Nanobody mutations against a Streptomyces DUF6197 family protein

The surface this nanobody covers on its target, a DUF6197 family protein from Streptomyces, is built from helices and loops. It combines hydrophobic side chains, including leucines, an isoleucine and a tryptophan, with several acidic ones. Nothing here is measured: the structures are computed, and every binding outcome is inferred from them.

Target sequence: MTTVSPEQTASILTASADYIETHGWHQGSLRNPNGAVCAMGAITTIAPPDANRQTSAAERVALAALARYLDLKPEPGDTSPIAMNPGLLVSAWNDDAEDADQVITAMRHTAKDLLGGAQ

Starting nanobody: QVQLAESGGGLVQAGGSLRLSCAASGRTGRLRIMGWFRQAPGKERDFVAGIRARIGITYYADSVKGRFTITRDNYKNTLYLQMDSLKPEDTAVYYCKGYLFERETRRLESVWGQGTLVTVSS

The predicted pose of the binder on its target:
Amino acid sequence: MTTVSPEQTASILTASADYIETHGWHQGSLRNPNGAVCAMGAITTIAPPDANRQTSAAERVALAALARYLDLKPEPGDTSPIAMNPGLLVSAWNDDAEDADQVITAMRHTAKDLLGGAQ
Amino acid sequence: QVQLAESGGGLVQAGGSLRLSCAASGRTGRLRIMGWFRQAPGKERDFVAGIRARIGITYYADSVKGRFTITRDNYKNTLYLQMDSLKPEDTAVYYCKGYLFERETRRLESVWGQGTLVTVSS
């Protein structure tokens, strides 16, 4: 059971969208030399670090929420830990997106959806 | 439009080492997640190791942890599997796998290499 709240997750996604809007959007790698980021790169930058893990719990929950909002589908029949990873899904979607607005809007809408349940 | 080609298989004695390579060609720019699977005679294809490039996250099947190391050279578009302390149980055809995103279905799809045979003798 995760300890990361919907409010924290929404905050991370909103800040990540703002980060892309101000620093630029990138496809392919997490960040380019000019500081532009992909969706995952933004979330990795914003989410608080976890010294005991390569990817923080906050980052993992935010990636999962975004993947769920977008209805991204894992490969059927592949039960490996890599195939079921929301970060894989988000990274693949980012690299196929048409523009930054698609990514920014998805993050902001996911955040709004999460907060709607918090009242 | 991505092709994967494995190499480096062969016959090796138990306790030995082998390094497999998987060269990716074609539209490789979206190939961020790759892995190795293996198929022993009469068995299903099993997960061995996976890597999410750029963030450095690696995944290993319990049976190979501490003995196998997955790496990727992004400049060469090549995935590697370093196999140390090999056992006869590691005998299998080893397959490279890449994950690609299909926009229309919002689904991950895969591309497979043709396989390379590793035989570990007693």
């Amino acid at each position: 059971m995760t300890t990361v709240s919907p409010e924290q997750t929404a905050s991370i996604l909103t800040a990540s969208a703002d980060y892309i809007e101000t620093h630029g959007w990138h496809q392919g790698s997490l960040r380019n030399p000019n500081g532009a980021v992909c969706a995952m790169g933004a979330i990795t930058t914003i989410a608080p670090p976890d010294a005991n893990r390569q990817t923080s719990a906050a980052e993992r929950v935010a990636l999962a929420a975004l993947a769920r909002y977008l209805d991204l589908k894992p490969e059927p029949g592949d039960t490996s830990p890599i195939a079921m990873n929301p970060g894989l899904l988000v990274s693949a979607w980012n690299d196929d997106a048409e523009d930054a607005d698609q990514v920014i809007t998805a993050m902001r809408h996911t955040a709004k959806d999460l907060l709607g349940g918090a009242q | 439009q991505v092709q994967l080609a494995e190499s480096g298989g062969g016959l090796v004695q138990a306790g030995g080492s082998l390094r497999l390579s998987c060269a990716a060609s074609g539209r490789t720019g979206r190939l961020r997640i790759m892995g190795w699977f293996r198929q022993a005679p009469g068995k299903e294809r099993d997960f061995v190791a996976g890597i999410r490039a750029r963030i450095g996250i690696t995944y290993y099947a319990d049976s190979v942890k501490g003995r196998f190391t997955i790496t990727r050279d992004n400049y060469k578009n090549t995935l590697y599997l370093q196999m140390d302390s090999l056992k006869p149980e590691d005998t299998a055809v080893y397959y490279c796998k890449g994950y690609l995103f299909e926009r229309e279905t919002r689904r991950l799809e895969s591309v497979w290499g043709q396989g390379t045979l590793v035989t570990v003798s007693s």

Numbering runs sequentially along each chain and follows no antibody scheme. All mutations are in the binder, whose variable loops are CDR1, CDR2 and CDR3. Each design is built on and compared with the current lead, initially the starting nanobody.

1. Q: What happens with R30T and Y99R together? A: Predicted affinity is much lower. In the current lead, CDR1 residue R30 only grazes target D96, while CDR3 residue Y99 hydrogen-bonds to target D78 and rests against I82 and A83. The mutant cannot be placed reliably on the target. Losing the tyrosine seems the likelier cause, although the pairing leaves that unproven.

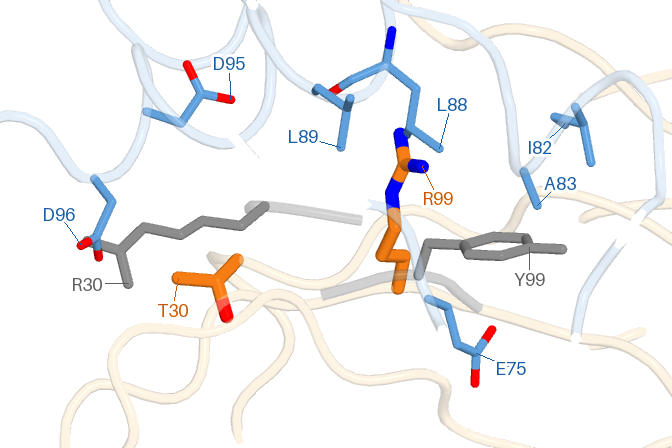
Y99R and R30T are overlaid on the earlier pose near target I82, A83 and D96, with old side chains gray, new ones orange and target residues blue. The close-ups each come from a single predicted structure, whose polar contacts are dashed; the text follows the consensus of the predictions, so the two can differ.

2. Q: How does Y99M fare alone? A: It comes out behind in the prediction. No dependable model shows where the methionine sits. It is hydrophobic enough to suit target I82 and A83, but it lacks both the flat ring and a hydroxyl to offer target D78. This suggests that the site rewards tyrosine's combination of packing and hydrogen bonding.

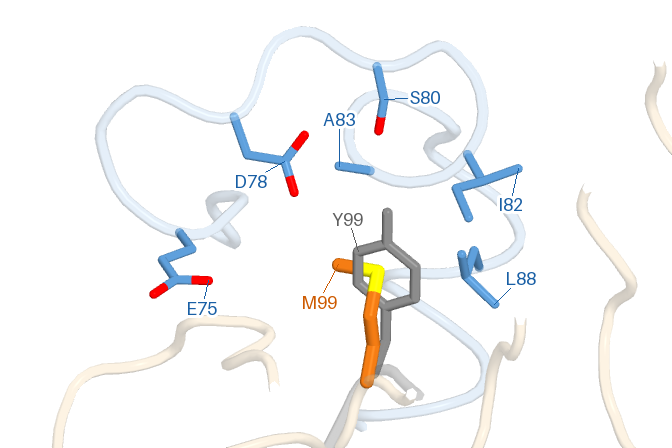
Y99M is shown with target D78, S80, I82 and A83.

3. Q: What does F101V do in CDR3? A: Predicted affinity drops sharply. Binder F101 lies against target L72, A92, W93 and D96, a largely hydrophobic patch well suited to an aromatic ring. The mutant's binding geometry is uncertain, but valine, though also nonpolar, is probably too short to cover the same area.

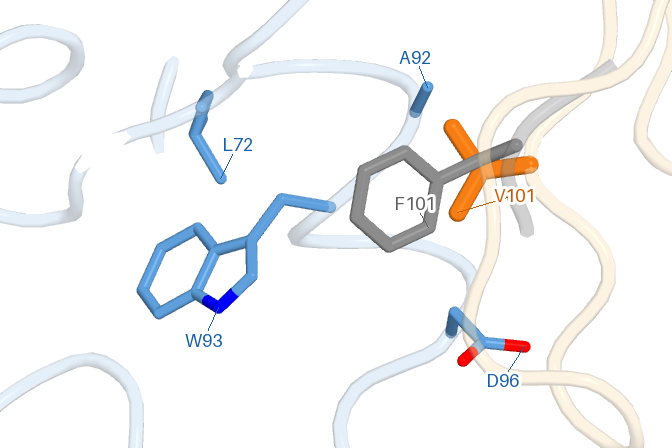
F101V is overlaid on the earlier pose beside target L72, A92, W93 and D96.

4. Q: How does L108R compare with the current lead? A: It falls far behind in the prediction. Binder L108, in CDR3, forms a main-chain hydrogen bond with the backbone of target K73 and leans on target L89. Arginine could in principle keep that bond, so the likelier problem is a long, charged side chain in a nonpolar spot. There is no trustworthy mutant complex to confirm this.

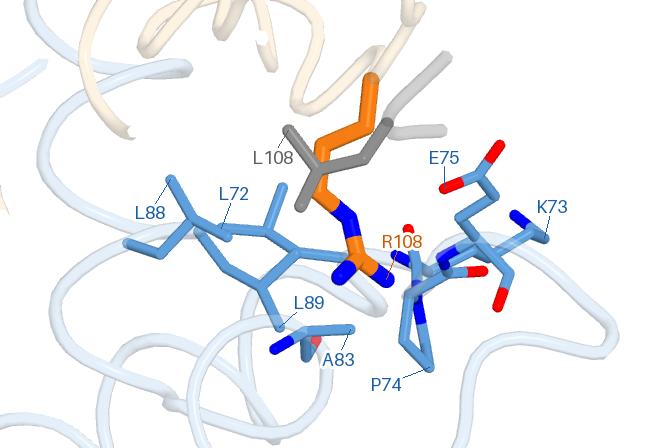
L108R is superimposed on the earlier pose near target K73, A83 and L89.

5. Q: What comes of combining M34Q, T58A and R107M? A: Predicted affinity is much higher, and this design becomes the current lead. Binder position 34 brushes target I82 before and after, and position 58 makes no lasting contact either way. In CDR3, M107 keeps the packing that R107 has with target K73 and P76 and adds E75. Elsewhere, binder R32 moves its salt bridge from target D95 to D96, gaining a hydrogen bond to the D95 backbone and contact with A92. Removing a positive charge beside target K73 may help, but no mutation can be credited individually.

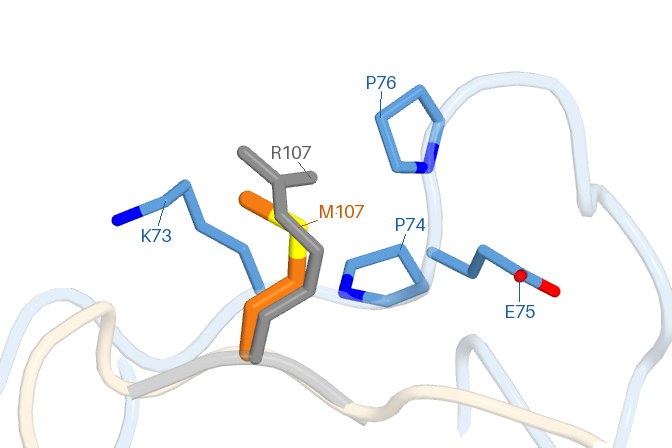
R107M appears alongside target K73, P74, E75 and P76.

6. Q: What is the effect of R52L with L108Y? A: The pair comes out far behind in the prediction. Binder R52, in CDR2, hydrogen-bonds to target S91 and forms a salt bridge with D95, neither of which a leucine side chain can do. Binder L108 now nestles among target P74, A83 and L89, where tyrosine may be too bulky. The mutant's placement is unresolved, and either change could be responsible.

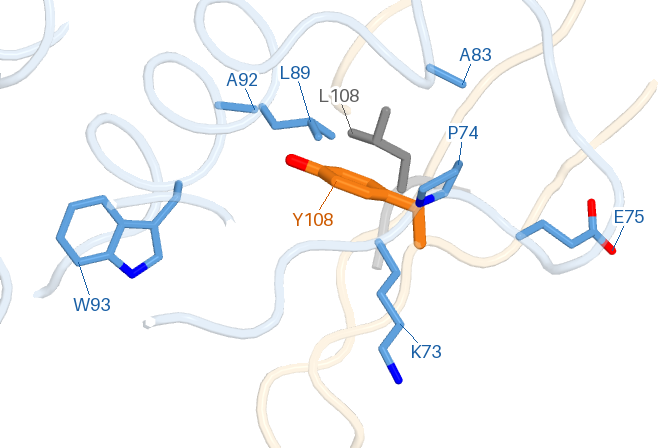
L108Y is shown among target P74, A83, L89 and W93.

7. Q: How do I33F and L108G fare together? A: Predicted affinity is far lower. Binder I33, in CDR1, sits against target I82 and L88, and phenylalanine may crowd them. Glycine at binder position 108 removes the side chain that meets target P74, A83 and L89, and makes the backbone more flexible. Both are plausible costs, though no convincing complex emerges to check them against.

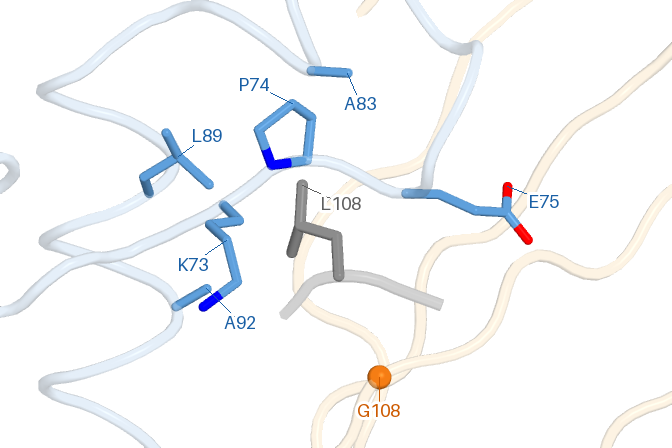
L108G is overlaid on the earlier pose with target P74, A83 and L89.

8. Q: What follows from R54E and R106G? A: The design trails by a wide margin in the prediction. Binder R54 only skims target Q27 and G28. Binder R106 does more, lying along target L70 and L72 and hydrogen-bonding to the backbones of L70 and K73. Glycine would give up the side-chain contacts and might loosen CDR3, but the mutant has no reliable geometry and R54E may contribute.

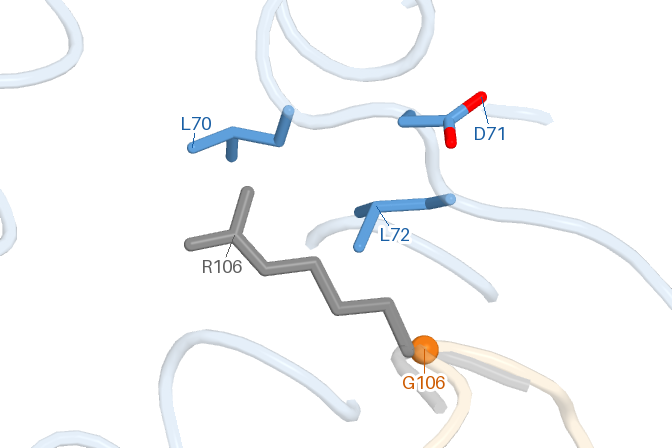
R106G is drawn beside target L70, D71 and L72.

9. Q: What does T105L do on its own? A: Predicted affinity is higher, so the mutation joins the current lead. With either threonine or leucine, this CDR3 position hydrogen-bonds to target K73 through its backbone. The contacts therefore do not explain the gain.

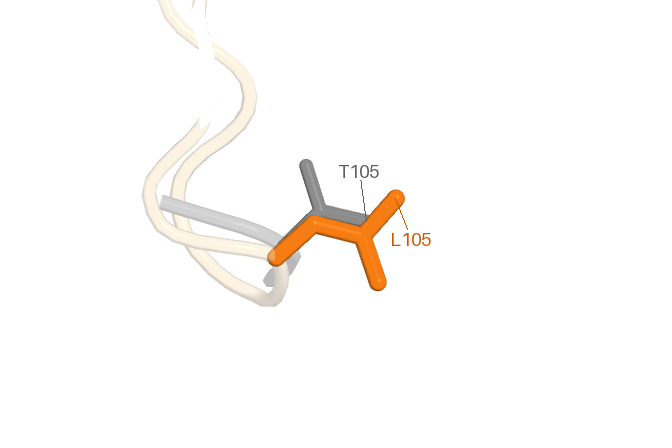
T105L is shown with no target residue near enough to draw.

10. Q: Where do Y59F and L108T leave the design? A: It lands far behind in the prediction. Binder Y59, in CDR2, covers target I82 and L88, and phenylalanine keeps the ring while dropping the hydroxyl. Threonine is shorter and more polar than leucine, so it probably suits target P74, A83 and L89 poorly. The new contacts are uncertain, and the effects cannot be separated.

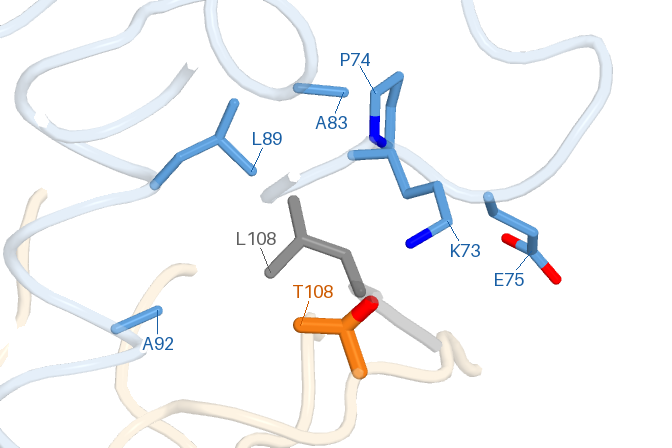
L108T is superimposed on the earlier pose near target P74, A83 and L89.

11. Q: What about I55V with L108F? A: Predicted affinity is much lower. Binder position 55 grazes target G28 and S29 in both forms. F108 retains the backbone bond to target K73 and contact with L89, but exchanges P74 and A83 for A92. Binder F47 gains target S80, while binder Y59, F101 and L105 lose contacts with target I82, A92 and K73, respectively. The larger ring may be unsettling the interface, though I55V could share the blame.

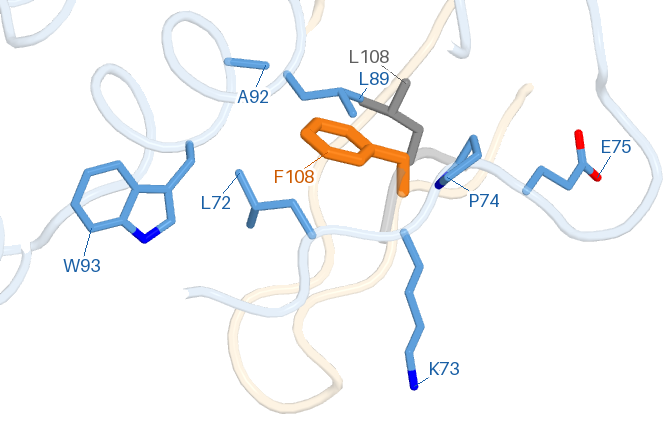
L108F appears with target K73, P74, L89 and A92.

12. Q: How does the pair R32F and A53T compare? A: The prediction puts it far behind. Binder R32 lies against target A92, D95 and D96 and pairs its charge with D96, whereas F32 meets only S91 and A92. T53 loses alanine's faint contact with target G28. Binder R103 gains packing with target D96, but binder Y59 and Y99 lose some of theirs. The missing salt bridge is one plausible contributor.

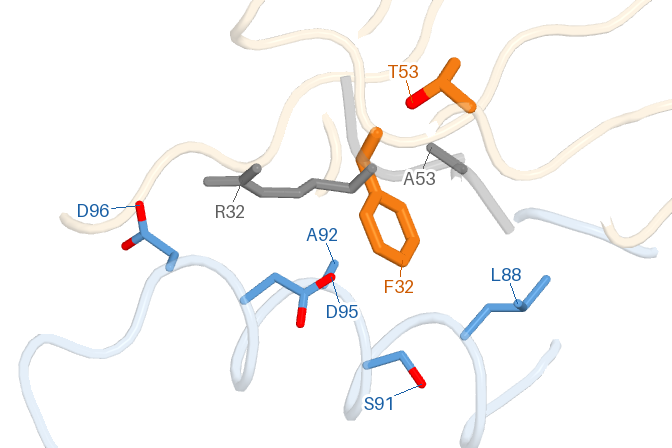
R32F and A53T are shown with target S91, A92, D95 and D96.

13. Q: What results from R52K plus L108R? A: Predicted affinity falls steeply. Lysine preserves the charge facing target D95 but may not reproduce arginine's hydrogen bond to target S91, and the complex cannot be modelled with confidence. L108R alone is already very costly in design 4, so this result says little about lysine.

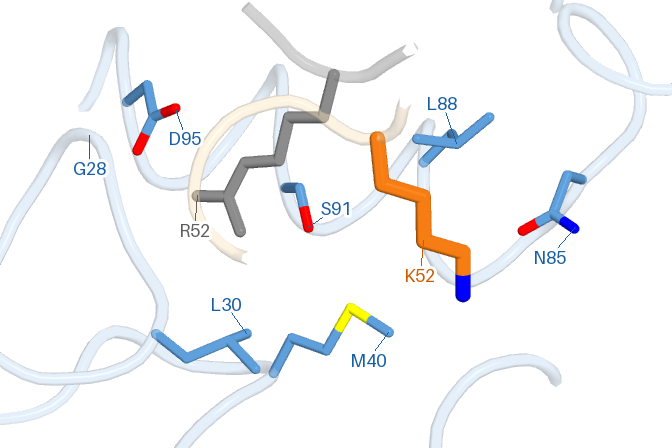
R52K is overlaid on the earlier pose near target L88, S91 and D95.

14. Q: How does R52Q fare by itself? A: It comes out far behind in the prediction. Glutamine rests against target L88, giving up arginine's hydrogen bond to S91 and salt bridge with D95. Binder R32 and L108 also lose packing with target D96 and P74, respectively. Glutamine apparently still takes up room here without supplying arginine's polar interactions.

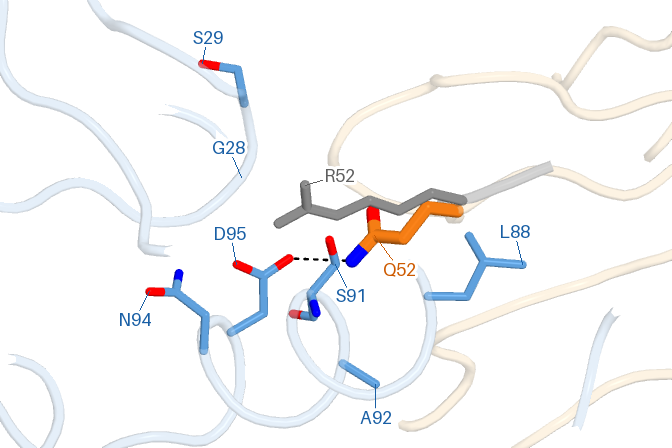
R52Q is drawn with target L88, S91 and D95.

15. Q: What happens when I33V accompanies E109Y? A: Predicted affinity is far lower. The shorter V33 loses isoleucine's hold on target I82 and L88, and the binder shifts, with its Q34 meeting those residues instead. Y109 lies against target E75, which E109 hardly reaches. Binder R32 switches its salt bridge from target D96 to D95, and binder R52 loses packing with target S91. Either mutation could drive this rearrangement.

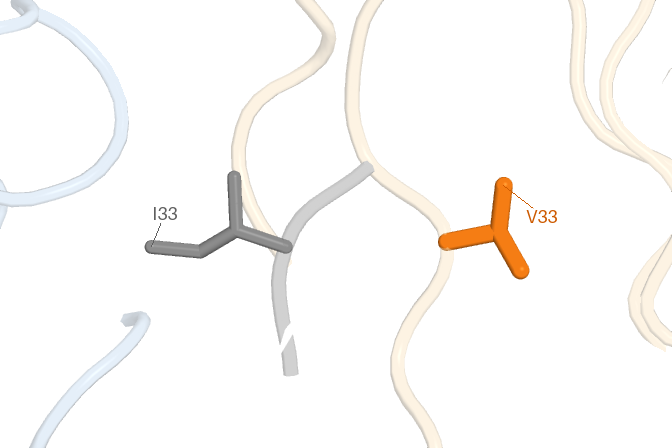
I33V is shown with the old binder overlaid on the new pose and no target residue near enough to draw.

16. Q: What do R52G and L100T do together? A: The design comes out ahead in the prediction and becomes the current lead. G52 gives up the bonds to target S91 and D95 and only brushes L88, while binder position 100 has no persistent contact before or after. Binder R32 loses packing with target D96, but CDR2 residues I55, I57 and Y59 gain it with target S91, M40 and N85, respectively. Glycine may let the loop settle closer in a way glutamine cannot, although L100T could also matter.

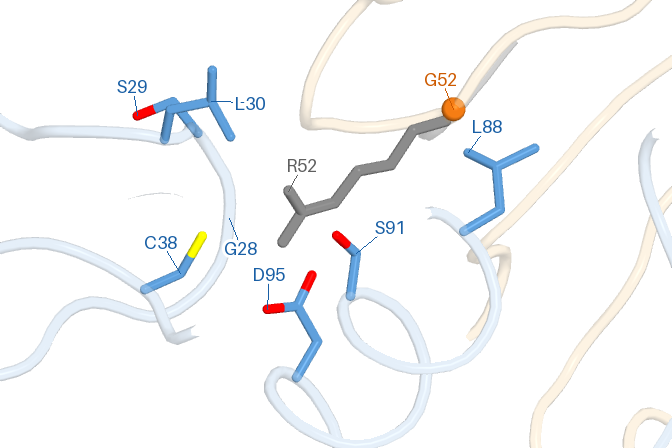
R52G appears with target G28, L30, L88, S91 and D95.

17. Q: What is the effect of L108I with S110H? A: Predicted affinity is much lower, and the current lead stays. Binder L108 pairs its backbone with target K73 and E75 and fits against P74, A83 and L89. Binder S110 hydrogen-bonds to target E75 through both backbone and side chain. Isoleucine's different branching or histidine's bulk could disturb this stretch, but the mutant's placement is too uncertain to tell.

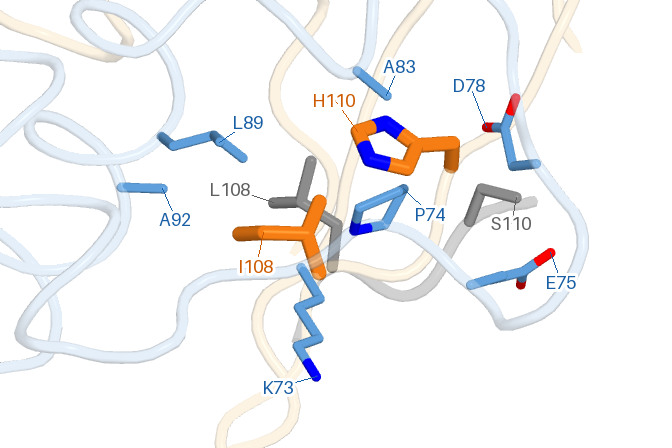
L108I and S110H are shown with target K73, P74, E75, A83 and L89.

The best design overall is design 16, which carries M34Q, R52G, T58A, L100T, T105L and R107M. Its predicted affinity is far higher than the starting nanobody's, and its interface is modelled with confidence.

Final sequence: QVQLAESGGGLVQAGGSLRLSCAASGRTGRLRIQGWFRQAPGKERDFVAGIGARIGIAYYADSVKGRFTITRDNYKNTLYLQMDSLKPEDTAVYYCKGYTFERELRMLESVWGQGTLVTVSS

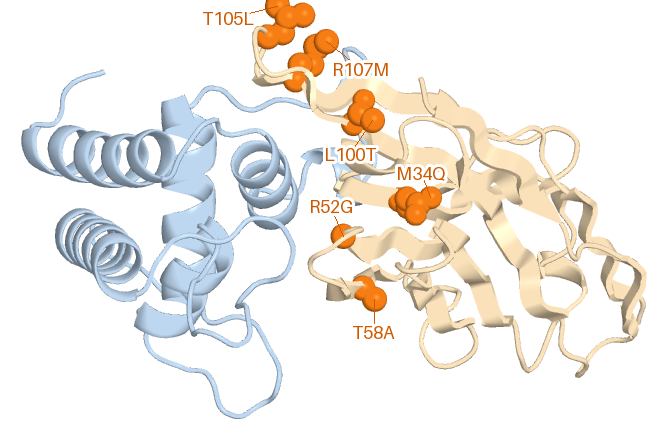
The whole final complex shows the target in pale blue and the binder in pale orange, with orange spheres marking side chains that differ from the start.

On this target, the predictions favor a CDR3 that pairs its backbone with target K73 and E75 and sets closely fitting side chains on the neighbouring surface. The clearest preferences are binder Y99, with its ring and hydroxyl at target D78, I82 and A83; aromatic F101 at target L72, A92 and W93; and leucine at 108 against target P74, A83 and L89. Every design replacing L108 falls far behind, though only arginine is tested alone. Leucine is also favored over threonine at binder position 105, for reasons the contacts do not reveal.

Around this core, the best predicted interface places hydrophobic binder residues I33, F37, F47 and Y59 on target I82, and neutral M107 beside target K73. Positively charged binder R32, K97 and R103 meet target D96, D78 and E98, respectively, while binder R106 lies along target L70 and L72 and binder S110 bonds to target E75. Support for these choices is less direct, coming from modelled contacts or combined mutations.

At binder position 52, the predictions accept either arginine with its polar bonds or, alongside L100T, glycine with broader CDR2 packing, and they disfavor glutamine. They also argue against stripping the rings from binder positions 99 and 101 or putting a positive charge at 108, however acidic the surrounding target surface is.